Client: How does a binder cover exposed hydrophobic side chains while also satisfying the threonines, histidine and acidic residues beside them? That is the problem at this site on a PEP-utilising enzyme mobile domain-containing protein from the Asgard group.

Target sequence, possibly a single domain: MFITIGIQMKKLGKGLSCASDKEVIGELVFIKTVQDVIALFDNAKGRICAVEDAGTTTLGPILQDLSGVICTTGGSGSHLAIVSREYDLPCIMALDMKPKKLKSLDGKNVKIVTKDDNLGILYLVDD

Starting minibinder, 63 residues: WREAMDRNVELTAEATGESEEEVRAEMEAFFASHAKDGGYTPRPEVILDEFMREKLKEYLRNQ

A model of the two together, with the target as the first chain:
Amino acid sequence: MFITIGIQMKKLGKGLSCASDKEVIGELVFIKTVQDVIALFDNAKGRICAVEDAGTTTLGPILQDLSGVICTTGGSGSHLAIVSREYDLPCIMALDMKPKKLKSLDGKNVKIVTKDDNLGILYLVDD
Amino acid sequence: WREAMDRNVELTAEATGESEEEVRAEMEAFFASHAKDGGYTPRPEVILDEFMREKLKEYLRNQ
């Protein structure tokens, strides 16, 4: 049960956590191309990036600056998960959300909650 | 693993405008600079991401 004073959060989905227990809030940025990464290169701090590919990703150049990452594919052994763990970055892999829905969240404030039982939960933060 | 390296080369070349052949040569040199007795430090996945980050930093600085 989520009770927040002045903030309403809607659970959007869940997946596999790849970091220690953390809660982070940030603006979701959907990343598809390397140009999307270039656009964020000097402005990645505080962002939560969402991608569809968990392999060698376009996120690599900015990953250490992000507040969190979300991916609809992959698992704990994926490139993105491995590097996210190295940076102790809140991360959700295999998020149970359709890619089209994830893309529609671009620009919205979201919250990642990661648990030590391998659970990651994504919330929409209603402002 | 080979797929991860190939993808990194493709993305880096797309970002910087260099040929994939040039990028691959630079990536191989970058990995060699991180080689230790029988392995890499840090993890190869981290090295790949660091390679692309350094290439983008260089490219953007020269714009």

Consultant: The structures here are modelled, so every effect on binding is a prediction. Binder helix 3 supplies most of the interface, running from the target's H79, I82 and V83, past P61, to I38 and F41. Binder helix 1 touches target T56 and V34. Each design is compared with the template, the best design so far.

Client: What does A15M/R53N do to the starting binder?

Consultant: It ranks far worse. In the template, binder R53 hydrogen-bonds to the target's P61 backbone and forms a salt bridge with D65, while binder A15 grazes target V34 and I38. Asparagine lacks arginine's reach and charge, a plausible cause, but the variant has no reliable pose and methionine may contribute.

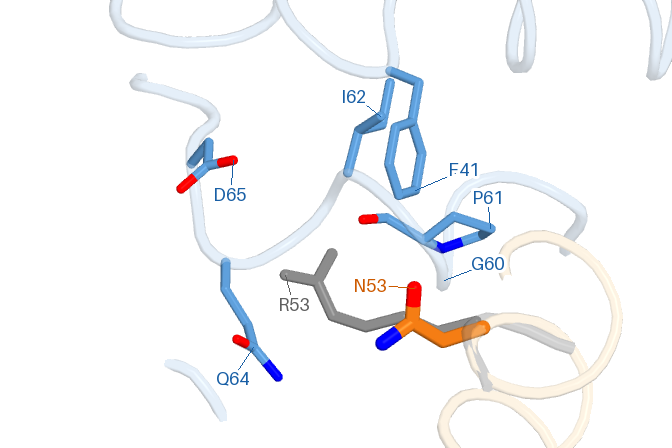
R53N near target P61, Q64 and D65, with the old side chain gray, the new one orange and target residues blue. Throughout, dashed lines are the polar contacts of just the one model drawn; a bond that most other predictions lack is treated as absent in the text.

Client: And A4S/E45H?

Consultant: The modelled interaction gets weaker. Binder A4 has no steady contact, whereas E45 lies against target H79 and I82. That makes the new histidine the likelier culprit, though its placement is uncertain.

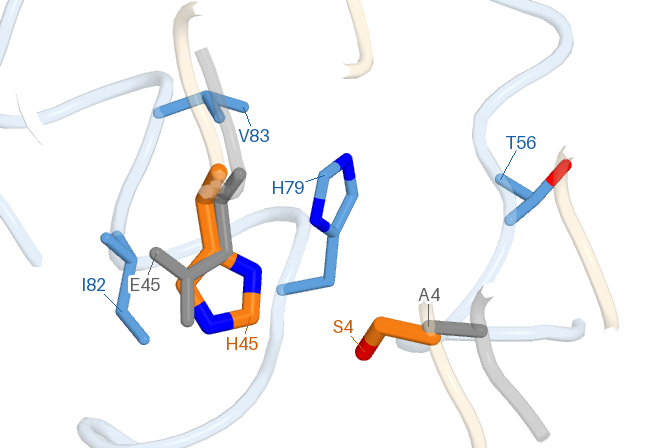
E45H and A4S with target T56, H79, I82 and V83.

Client: How about L11K/E14I/D49E/L56P?

Consultant: That set is predicted to destabilize the complex greatly. Binder L56 normally sits against target I38, F41 and P61, and binder D49 hydrogen-bonds to target H79. Proline probably disrupts both that packing and helix 3, but four mutations and no trustworthy pose leave the blame unassigned.

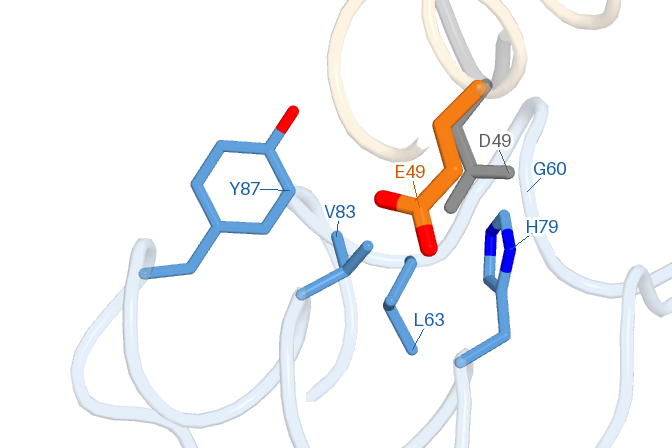
D49E, laid onto the template's pose, near target G60, H79 and V83.

Client: What happens with E14V/R43L/E45S/L56I?

Consultant: It ranks much worse. The original binder residues all touch the target: E14 at V34, R43 and E45 at I82, and L56 around F41. Isoleucine branches closer to the backbone than leucine and may fit differently, although the new contacts cannot be established.

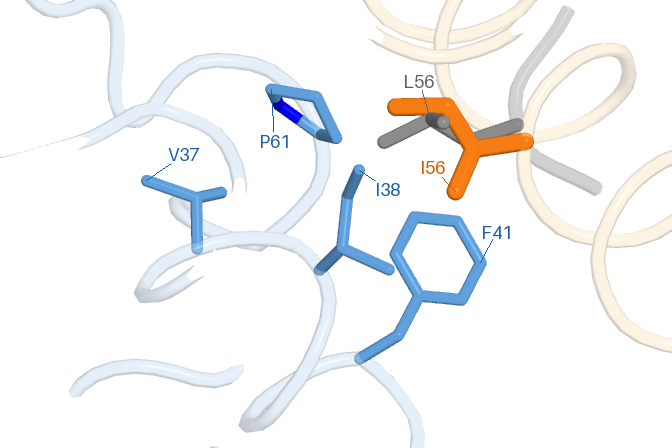
L56I beside target V37, I38, F41 and P61.

Client: And R7Q/E14W/E50F/K57L?

Consultant: This is computed to be strongly unfavorable. It replaces the binder side chains that meet target T56, V34 and F41, plus one that brushes Y87. No dependable arrangement emerges, so adding hydrophobic bulk does not appear sufficient in itself.

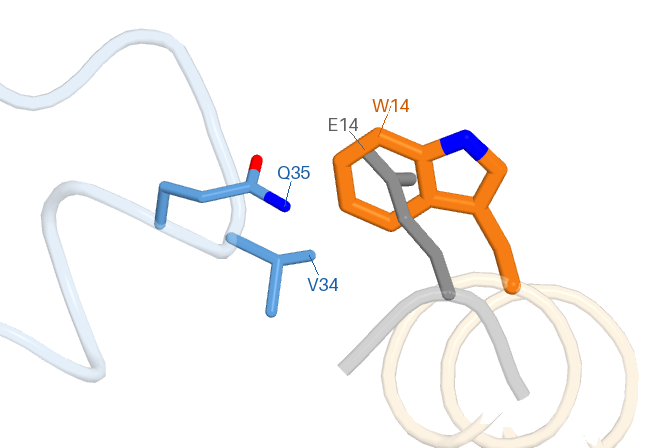
E14W beside target V34 and Q35.

Client: What about two valines, R7V/R53V?

Consultant: The modelled interaction gets far weaker. Binder R7 rests on target T56, and binder R53 makes the polar links to target P61 and D65. The variant cannot be placed reliably, but valine's side chain can supply neither a hydrogen bond nor a salt bridge.

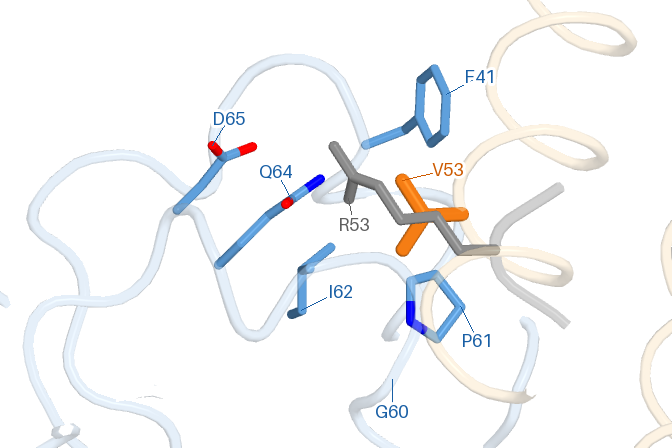
R53V with target P61, Q64 and D65.

Client: How does R7L/D49Q/L56Y/K57F fare?

Consultant: It ranks worse. Binder L56 and K57 both lie against target F41, and two aromatic rings might crowd that spot. This is conjecture, since the pose is unresolved and the binder residues facing target T56 and H79 change too.

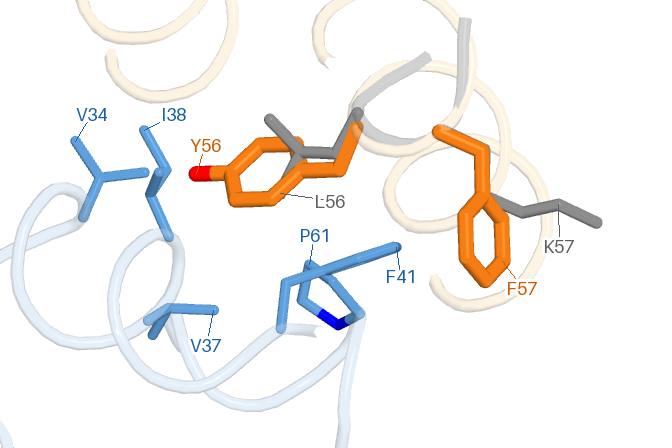
L56Y and K57F, laid onto the template's pose, near target I38, F41 and P61.

Client: And D49Q/R53W?

Consultant: The pair is predicted to be highly deleterious. It replaces both binder residues that hydrogen-bond to the target, at H79 and the P61 backbone. Tryptophan cannot form a salt bridge with target D65, which may matter, though no convincing pose shows what it does instead.

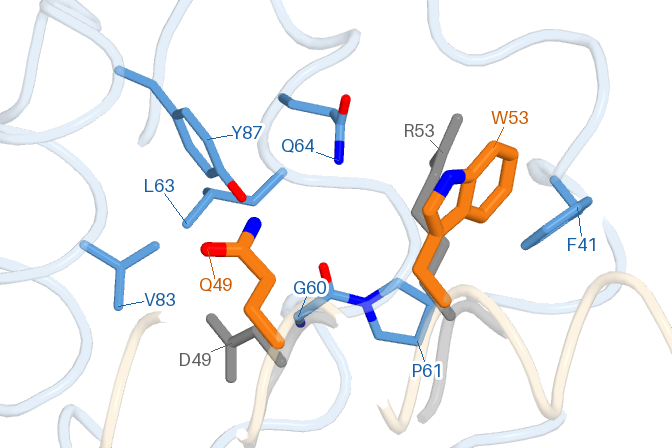
D49Q and R53W, laid onto the template's pose, with target G60, P61, Q64 and V83.

Client: What is the effect of L11I/L48D/L56M/L60A?

Consultant: The modelled interaction gets much weaker. In the template, binder L11 skims target V34, T57 and T58, binder L48 rests on target H79, and binder L56 and L60 both cover target F41. Aspartate at 48 swaps a hydrophobic side chain for a charge, methionine at 56 is more flexible than leucine, and alanine at 60 offers less packing surface. Any of these could contribute, but the variant's placement is too uncertain to tell which.

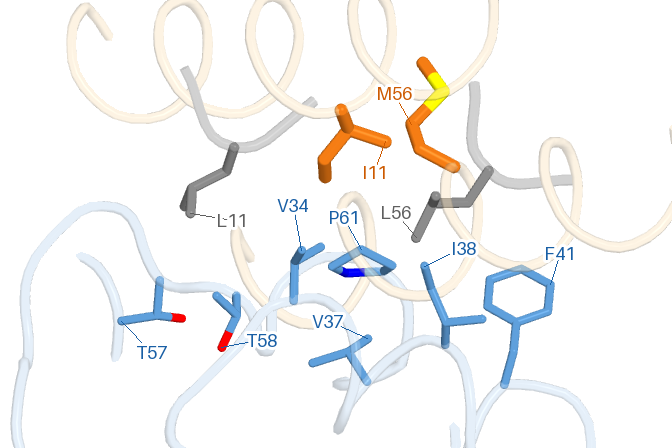
L56M and L11I, laid onto the template's pose, with target V34, I38, F41, T58 and P61.

Client: What does R7D/N8A/R43S/D49S give?

Consultant: It is predicted to stabilize the complex and becomes the template. Binder position 7 trades packing against target T56 for hydrogen bonds to T57's side chain and backbone. Binder A8 also meets target T57, through packing and a backbone hydrogen bond, where asparagine had no steady contact. Binder position 43 switches from target I82 to E86, and binder S49 keeps target G60 but gives up H79 and V83.

Elsewhere, binder E45, V46 and M52 gain target V83, Y87 and T57 respectively, while binder L48 loses its packing with target H79. Engaging T57 plausibly outweighs the losses, but no mutation is isolated.

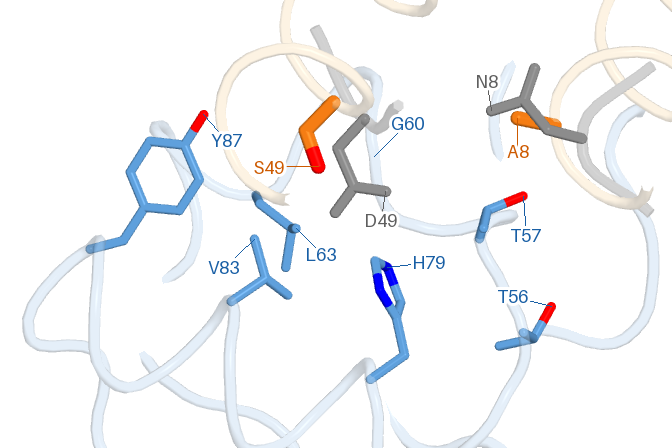
D49S and N8A with target T57, G60, H79 and V83.

Client: On that template, what about A4S/S49A?

Consultant: It ranks better, and both mutations are carried forward. Binder A4 now packs against target H79, whereas serine only grazes G55, T57 and H79. Binder position 49 touches target G60 either way. The contacts do not explain the gain.

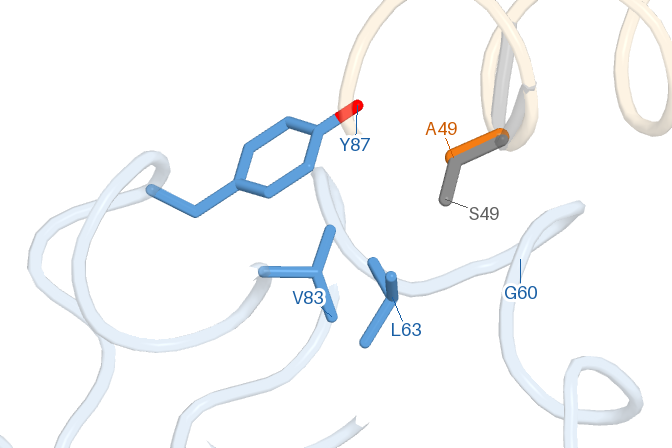
S49A near target G60, L63, V83 and Y87.

Client: And R53E/L56V?

Consultant: That is computed to be very unfavorable. In this template, binder R53 also hydrogen-bonds to target Q64 and leans on F41. Glutamate would bring negative charge toward target D65, and valine would shorten the binder's reach toward I38 and P61. Both are inferences, as the variant's pose is uncertain.

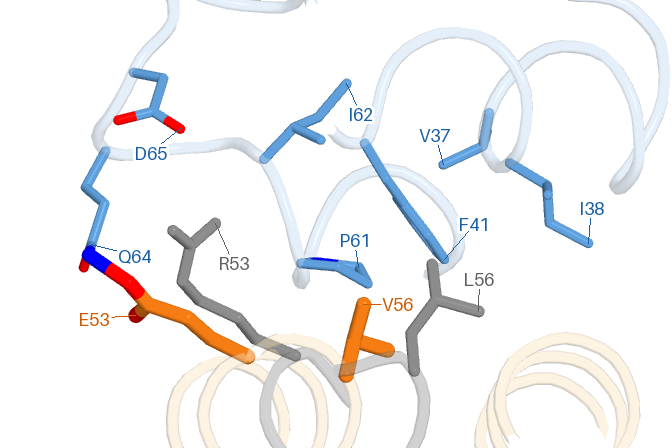
R53E and L56V with target I38, F41, P61 and D65.

Client: How about A15I/V46A/R53K/L56A?

Consultant: It ranks far worse. Binder A15 contacts target V34, and binder V46 contacts target E86 and Y87. Lysine keeps position 53's charge but lacks arginine's branched hydrogen-bonding group, while the new alanines remove packing surface. Without a reliable pose, these effects cannot be separated.

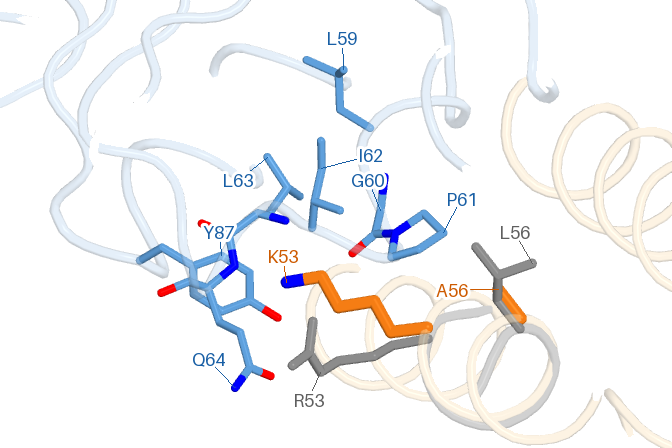
R53K and L56A, laid onto the template's pose, near target G60, P61 and Q64.

Client: What comes of L48R/E50M/L56A/L60F?

Consultant: A large destabilization of the complex is predicted. Binder L48 and E50 make only glancing contact, whereas L56 and L60 both cover target F41. Trimming L56 is again a suspect, though the new geometry is unknown.

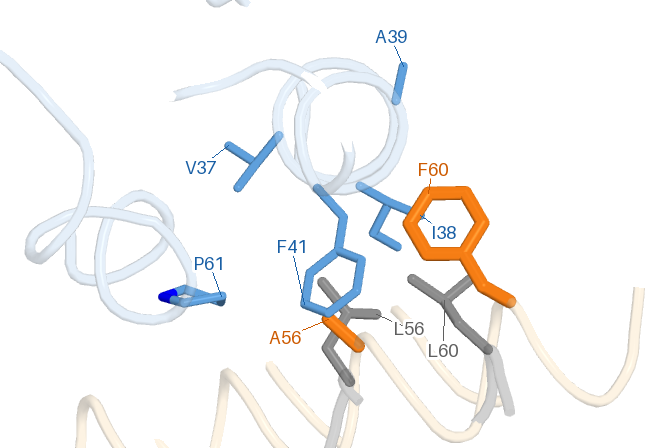
L56A and L60F with target I38, F41 and P61.

Client: And E45T/E50Q?

Consultant: The modelled interaction gets stronger, making this the template. Binder E45 presses against target H79, I82 and V83, which threonine merely skims, and binder position 50 brushes target Y87 before and after. Meanwhile, binder S4 and S43 gain hydrogen bonds to target H79 and E86 respectively, and binder A49 gains packing with target Y87. Removing negative charge near E86 may help, as may a smaller side chain that lets its neighbors settle.

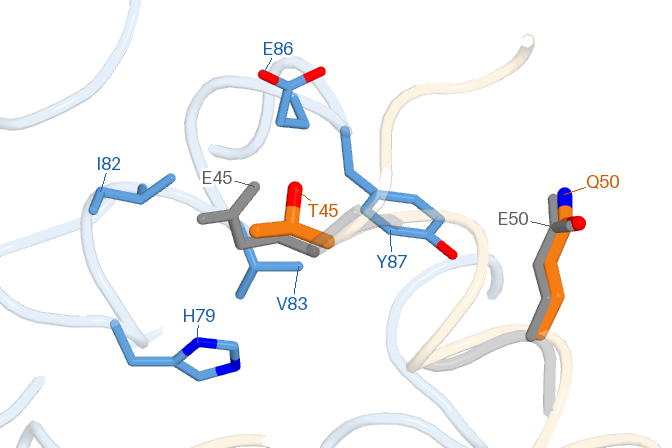
E45T and E50Q with target H79, I82, V83, E86 and Y87.

Client: What does E10R/T45E do?

Consultant: It is predicted to be deleterious. Binder position 10 has no steady contact in either form, while glutamate at 45 regains its packing against target H79, I82 and V83. This suggests that threonine suits the position better despite touching less, although a longer-range effect of E10R remains possible.

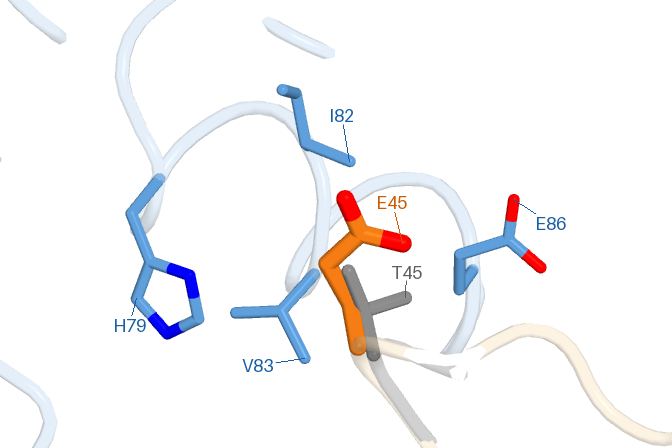
T45E beside target H79, I82, V83 and E86.

Client: And E28D/A49S?

Consultant: The pair is predicted to be about neutral, so the template stays. Binder position 28, on helix 2, makes no steady target contact either way. Serine at 49 meets target G60 and Y87 just as alanine does, so either small residue seems acceptable.

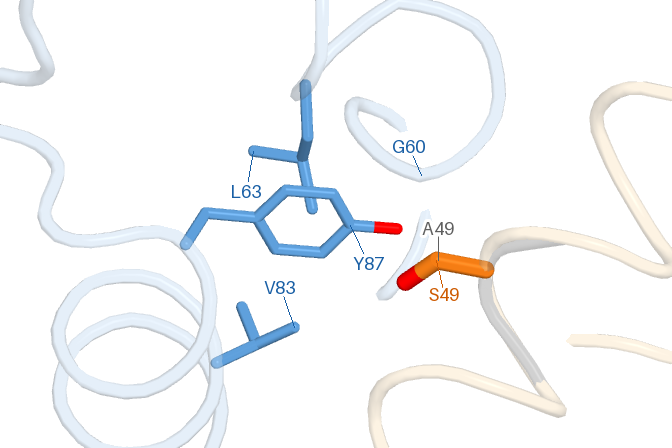
A49S near target G60, L63, V83 and Y87.

Client: How does E14D/L56G fare?

Consultant: It ranks far worse. The shorter binder D14 loses target V34, and glycine at 56 keeps only a faint touch on target F41, losing I38 and P61. Binder Y59 picks up target I38, apparently without compensating. Lost hydrophobic packing is the likely cause, perhaps compounded by glycine loosening the helix.

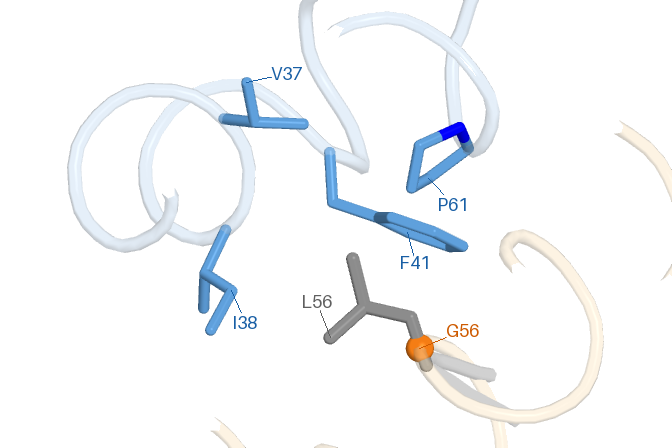
L56G beside target V37, I38, F41 and P61.

Client: What about D7S/L11G/A15G/L48I?

Consultant: It is computed to be unfavorable. Binder S7 keeps a hydrogen bond to target T57's side chain but loses the one to its backbone. The glycines give up packing with target T58 and V34, binder position 48 loses a marginal touch on target T57, and binder L56 loses target F41. Helix 1 may therefore help seat helix 3, though no single mutation can be blamed.

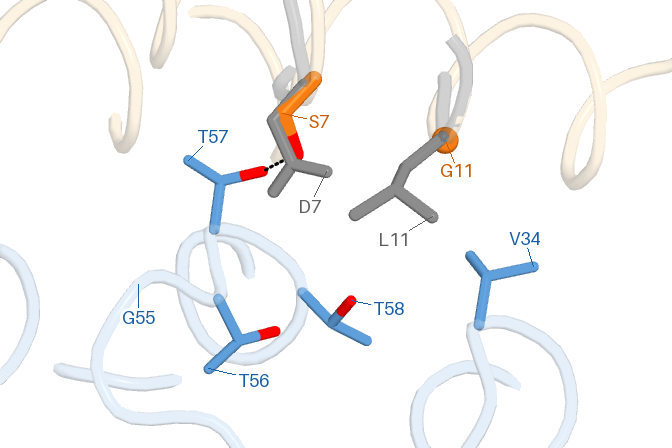
D7S and L11G with target V34, T56, T57 and T58.

Client: Which design is best overall?

Consultant: The one carrying A4S/R7D/N8A/R43S/E45T/D49A/E50Q. It ranks far better than the start, and its interface is predicted with confidence.

Final sequence: WRESMDDAVELTAEATGESEEEVRAEMEAFFASHAKDGGYTPSPTVILAQFMREKLKEYLRNQ

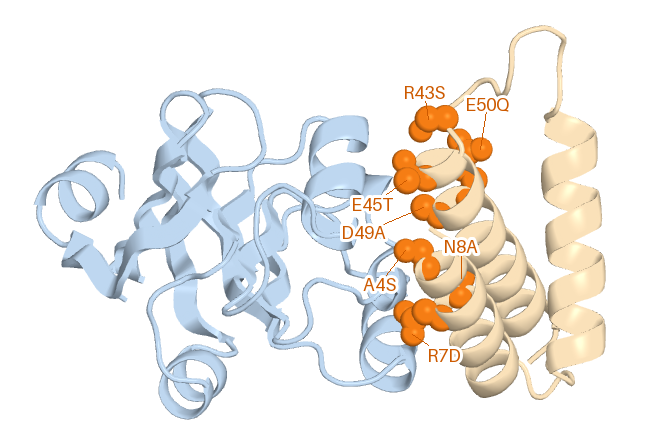
The whole final complex, with the target pale blue, the binder pale orange and side chains that differ from the start as orange spheres.

Client: So what does this target want from a binder?

Consultant: The predictions favor leucine at binder 56 against target I38, F41 and P61, flanked by binder M52, K57 and L60. They also favor arginine at binder 53, reaching the target's P61 backbone, Q64 and D65. Every design that replaces L56 or R53 ranks worse, though always with other mutations present.

On helix 1, they favor binder D7 and A8 engaging target T57, binder S4 hydrogen-bonding to target H79, and binder L11, E14 and A15 covering target T58 and V34. Around target E86 and Y87, compact uncharged binder residues do best: serine at 43, threonine at 45, valine at 46, and alanine or serine at 49.

The models argue against glycine or proline in the contacting helices, glutamate at binder 45, and assuming that a bulkier side chain or more contact means a better fit.